User: The target is an EthD family reductase from Shimazuella.

Target sequence: MVKVQGLYKNVVDLDEFEDYYTKVIIPKVLSVPGVLKMEYTTLYHATSEQPEGLSNIHVLTETYFDSMEEMRRILSSEEGVAITKLITALADEEELVQIHSYIAQEKVIYAPKWIERKTEGEIIEIIDLDNLDLR

Starting minibinder: SRKEKQRLVKELKETVKRVAAKVPKKAGNFAPFLAQEMADVIAQGSPEAPSVAEDAANYIVNLGKAFPDVDGKDVARVLELLQRLVALN

Predicted structure:
């Protein structure tokens, strides 16, 4: 599974940006056949010692595709270019909002799967369903 | 024809760069990056090269439609170079 990541820098009004992005941009992206999902992540700065240029990154968006080939086909399509043009318009020429984009390949490594079970009003019991070995 | 392929790849990358330069460079402009990645795959002559060339052709046409500053002569030249490079594979 591959994804396109957008890191947004210098967002002045995070609530207004999220409202526009989730109500206008995300529905248009999700309407394109072959886009699997999107994630919108608000980023908080955890340390004061971030390198110059990284301190003002507030939003991470991720768009998921089945494969690199599917991603290229979709991004190359008329619909994909139209969405790119729409996202490009979010950055104004005064550089108030800047976007840094990445193509990423995801490797997923799961923790043991859990079955949530309540016994006597407390502790969640953890059972690995994929690696049950009764020997 | 290895020298001819290398010449065509160089011209493809240069022409794609001219197209990409007319796409607004702000706001995560993918065009320079994605076009160069596709050109590199085509240059390697991998089994994926014909399908990547189709995606590249679609991309260049669609960029020309979406962004008025893109020169139609550069679009046409990219399409010709892609066709010739696929034929050399």

Expert: All structures here are modelled, so every effect on binding is a prediction, not a measurement.

User: What does A27F/Y59H/F67D do to the binder?

Expert: The model rates it far less likely to bind. In the starting design, A27 touches target T88, Y59 lies against target S76 and V81, and F67 meets target K85. The variant cannot be placed reliably, so its contacts are unknown and no single mutation can be blamed.

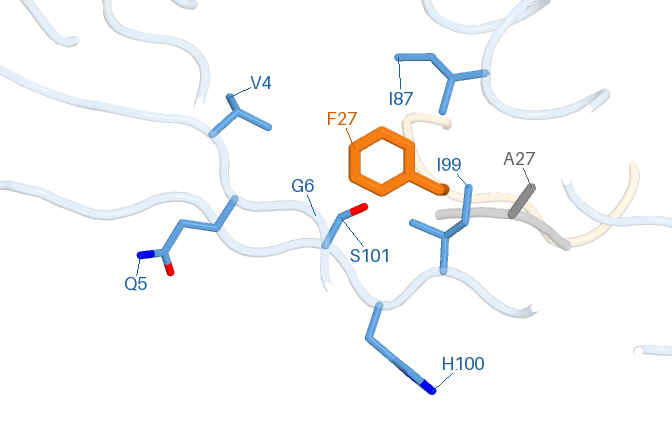
A27F laid onto the earlier pose near target I87, I99 and S101, with the old side chain gray, the new one orange and target residues blue. Throughout, dashed lines are the polar contacts of just the one model drawn; some don't hold up in repeat predictions, and the text doesn't count them.

User: And Y59S alone?

Expert: Binding becomes far less likely, by the model, with no dependable pose. Serine keeps a hydroxyl but loses the ring that covers target S76 and V81, which suggests that this surface needs more than a small polar group.

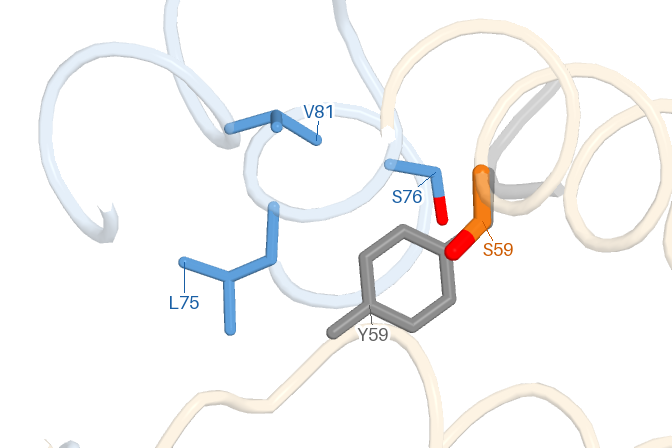
Y59S beside target L75, S76 and V81.

User: How does F30Q/Y59F/F67P fare?

Expert: It is predicted to be much less likely to bind, and its placement is uncertain. Binder F30, in helix 2, normally rests on target V4, S101 and I103, a largely nonpolar patch that probably suits glutamine poorly. Y59 also loses its hydroxyl and F67 its ring, so the causes cannot be separated.

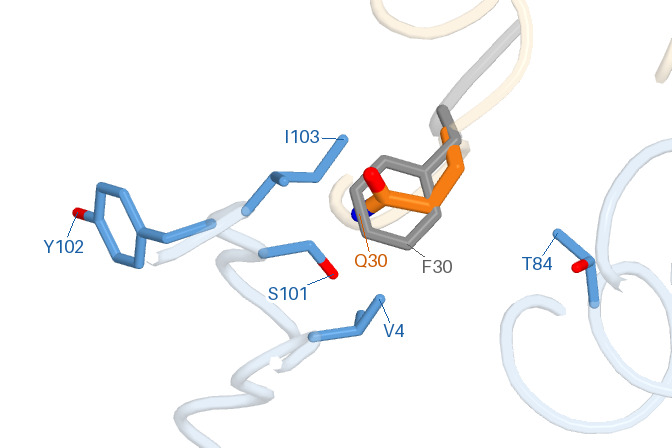
F30Q near target V4, S101 and I103.

User: What about A27G/D55K/A66L?

Expert: The modelled chance of binding falls sharply, and no clear pose emerges. Binder D55, in helix 3, sits against target R73, where a lysine could be repelled. Glycine may also loosen helix 2, while leucine adds bulk where the backbone of binder A66 hydrogen-bonds to target K85.

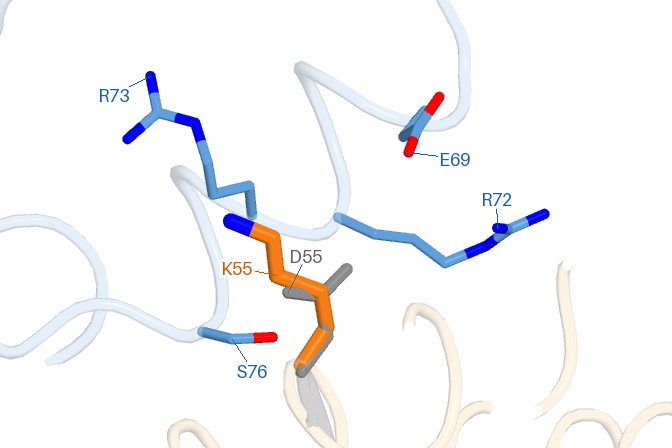
D55K laid onto the earlier pose near target E69, R72 and R73.

User: Suppose the mutations are A27N/L34F/D55L.

Expert: By the model, that variant is far less likely to bind. It has no trustworthy pose to inspect. Phenylalanine might crowd the spot where binder L34 meets target L75, and D55L removes a negative charge beside target R73, but neither is tested alone.

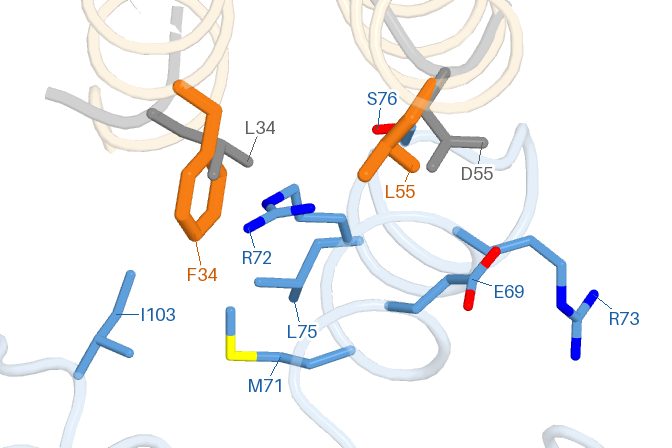
D55L and L34F laid onto the earlier pose near target R72, R73 and L75.

User: What happens with S51N/Y59L/N62Q?

Expert: Predicted binding is much less likely, and the model cannot settle on a pose. Binder S51 has no steady contact to lose. N62, however, hydrogen-bonds to the backbone of target S76 and touches E78 and V81. Lengthening it while removing the neighboring Y59 ring may spoil the fit of helix 3.

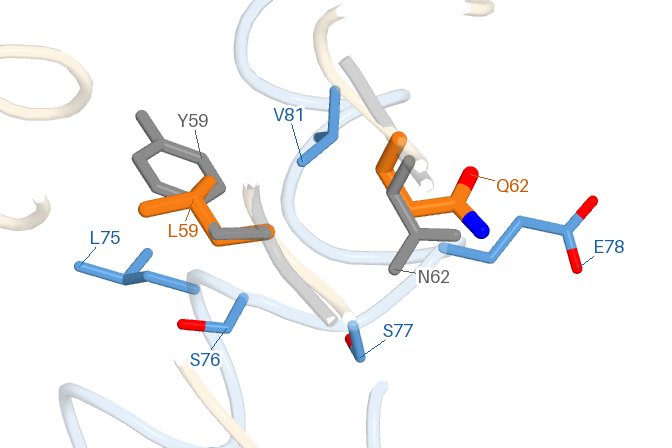
N62Q and Y59L beside target S76, E78 and V81.

User: Does P24L change anything?

Expert: The variant is about as likely to bind as the starting design, by the model. Leucine touches target T88 from this binder loop just as proline does, so the proline ring seems dispensable. Binder V52 gains a contact with target R72 without evident benefit, and the mutation is not kept.

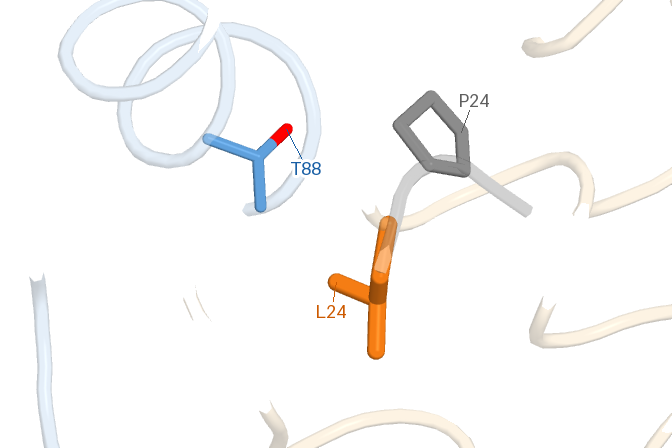
P24L next to target T88.

User: What does K26R/F33W/Y59P give?

Expert: It comes out far less likely to bind in the model, with no reliable placement. The mutations alter binder K26, near target D92 and E93, and enlarge F33, which leans on target I103. Proline at 59 is a plausible culprit, since it removes the ring and tends to break helices.

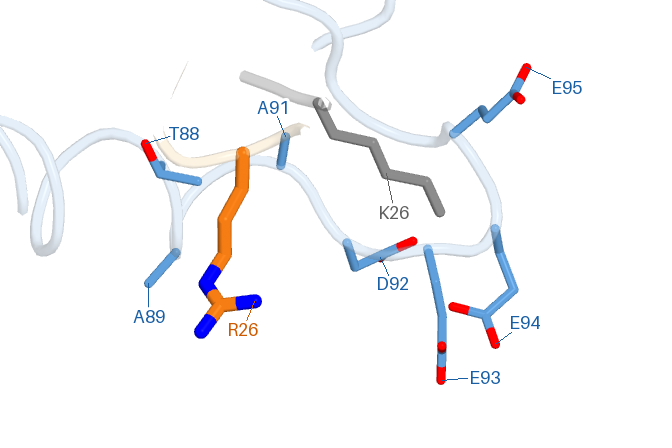
K26R laid onto the earlier pose near target D92, E93 and E94.

User: And K26R by itself?

Expert: The predicted likelihood of binding is essentially unchanged. Lysine hydrogen-bonds to the backbone of target D92 and touches E93, whereas arginine only grazes target A91, D92, V97 and I99. Binder V52 again reaches target R72. That hydrogen bond appears expendable, and the previous loss more likely involves F33W or Y59P. K26R is not kept.

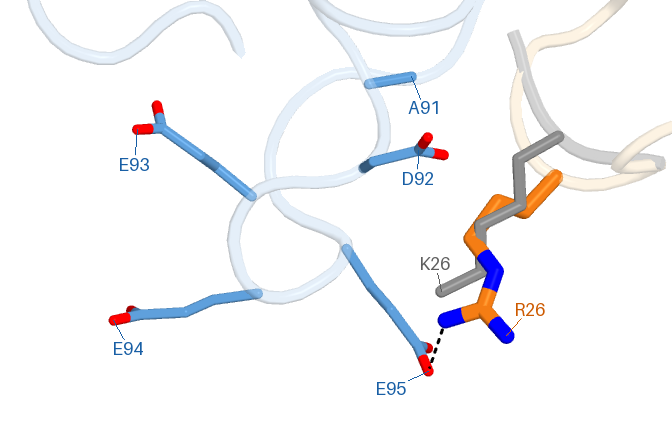
K26R near target A91, D92 and E93.

User: How about A27L/L63K/F67L?

Expert: The model finds binding far less likely and offers no firm pose. L63K puts a charge where binder L63 touches nonpolar target V81, F67L removes the ring beside target K85, and A27L adds bulk near target T88. Their separate effects are unknown.

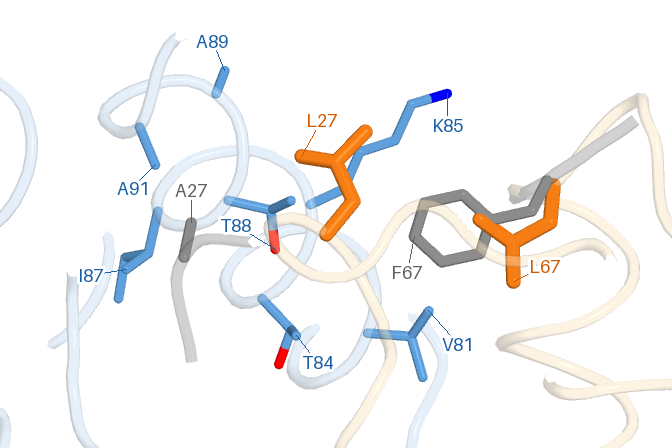
A27L and F67L laid onto the earlier pose near target V81, K85 and T88.

User: What is the result of A27R/F33W/D55W?

Expert: This variant is much less likely to bind, according to the model. Its pose is unresolved. All three binder side chains grow, at contacts with target T88, I103 and R73 respectively, so crowding is possible, as is a cost from losing the charge of D55.

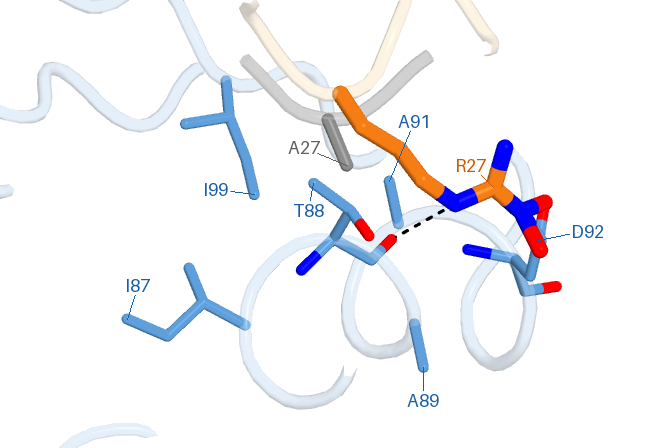
A27R near target I87, T88 and I99.

User: What if the only mutation is N62G?

Expert: That makes binding far less likely in the prediction, and leaves no convincing pose. Glycine cannot supply the side-chain hydrogen bond to the backbone of target S76 or cover target E78 and V81, and it may destabilize helix 3. Asparagine therefore looks like an anchor.

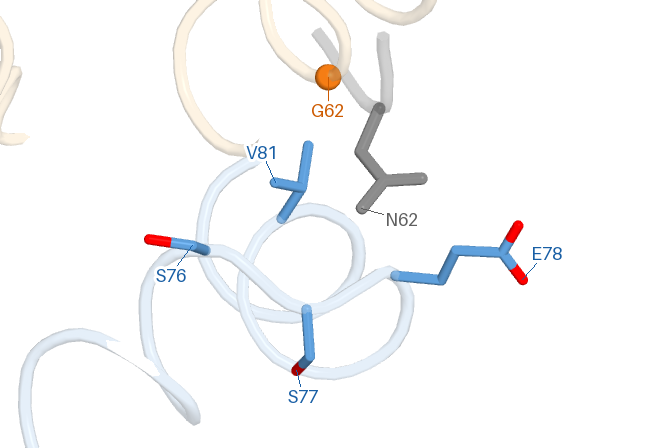
N62G beside target S76, S77, E78 and V81.

User: What does F67Y do?

Expert: It is more likely to bind, by the model, and becomes the best design so far. Tyrosine keeps the contact between this binder loop and target K85, while binder A27 loses target T88 and binder L63 loses target V81. A hydroxyl may suit the surroundings of a lysine, but the contacts do not explain the gain.

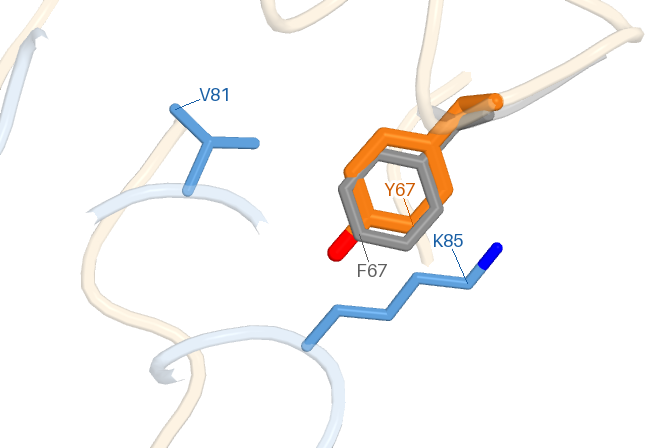
F67Y beside target V81 and K85.

User: With Y67 in place, what about Q83K?

Expert: The model sees about the same chance of binding as for the best design so far. Binder position 83, in helix 4, makes no steady target contact as glutamine or lysine, which probably explains the indifference. Q83 stays.

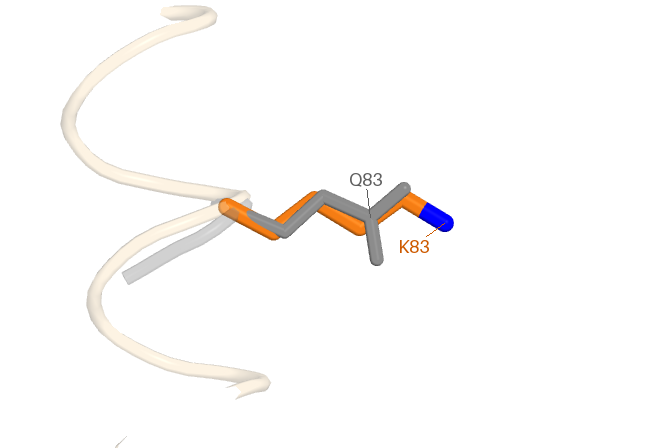
Q83K, with no target residue close enough to be drawn.

User: How does L34V/M38L/Y59K compare?

Expert: It is far less likely to bind than the F67Y design, by the model, and cannot be positioned with confidence. The mutations shorten binder L34 and M38, which start out against target L75 and R72. They also replace the Y59 ring with a flexible, charged chain beside target V81. Any of these could contribute.

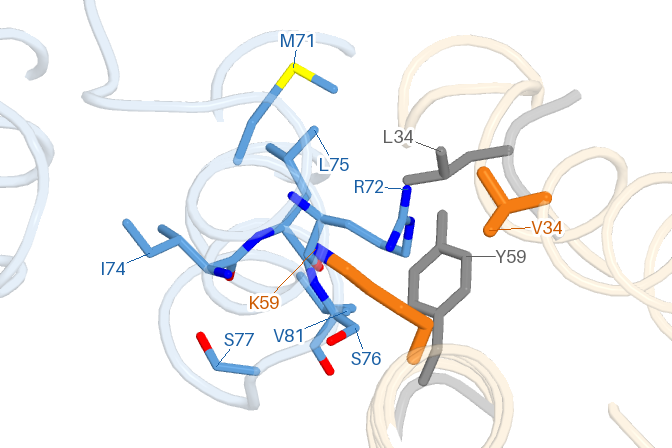
Y59K and L34V laid onto the earlier pose near target R72, L75 and V81.

User: And K26E/A27L/A56T?

Expert: The model makes it more likely to bind, so it replaces F67Y alone as the best design so far. In that design, binder K26 touches target T88 and binder A27 touches target I99. Now E26 reaches both, while L27 lies against target V81, T84 and K85. Binder T56, like the alanine, has no steady contact. Elsewhere, binder E37 forms a salt bridge with target R72, and binder S51 hydrogen-bonds to that arginine.

Leucine may fill the space along the target helix better, but no mutation can be credited alone. Its presence here does show that A27L can be tolerated, despite the result for A27L/L63K/F67L.

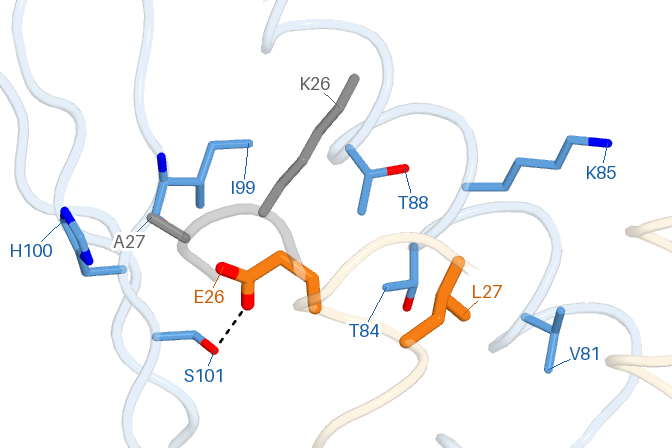
A27L and K26E near target V81, T84, K85, T88 and I99, with the old binder laid onto the new pose.

User: Which design is best overall?

Expert: The one carrying K26E/A27L/A56T/F67Y. It is predicted to be far more likely to bind than the starting design, and its modelled interface is confident.

Its sequence is: SRKEKQRLVKELKETVKRVAAKVPKELGNFAPFLAQEMADVIAQGSPEAPSVAEDTANYIVNLGKAYPDVDGKDVARVLELLQRLVALN

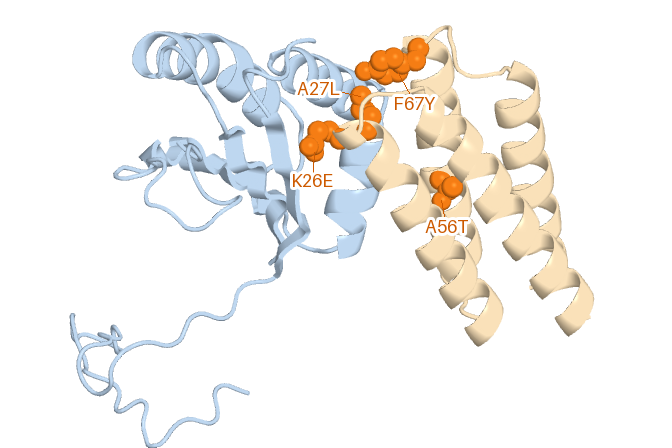
The whole final complex, with the target pale blue, the binder pale orange and side chains that differ from the start as orange spheres.

User: What does this target want from a binder?

Expert: The predictions favor tyrosine at binder position 59, over target S76 and V81, and asparagine at 62, hydrogen-bonded to the backbone of target S76. Single mutations support both. They also favor tyrosine over phenylalanine at binder position 67, beside target K85, which the backbone of binder A66 also holds.

With less direct evidence, they favor nonpolar side chains along binder helix 2: L27 against target V81, T84 and K85, F30 against target L75 and I103, F33 against target I103, and L34 against target R72. That arginine is served by acidic and polar partners too, through salt bridges from binder E37 and D55 and a hydrogen bond from S51. Binder positions 24, 26 and 83 appear more forgiving.

The predictions argue most clearly against shrinking binder Y59 to serine or N62 to glycine. Every variant that replaces Y59, removes the charge of D55 or takes the ring from position 67 fares far worse in the model, although most of those mutations come with others.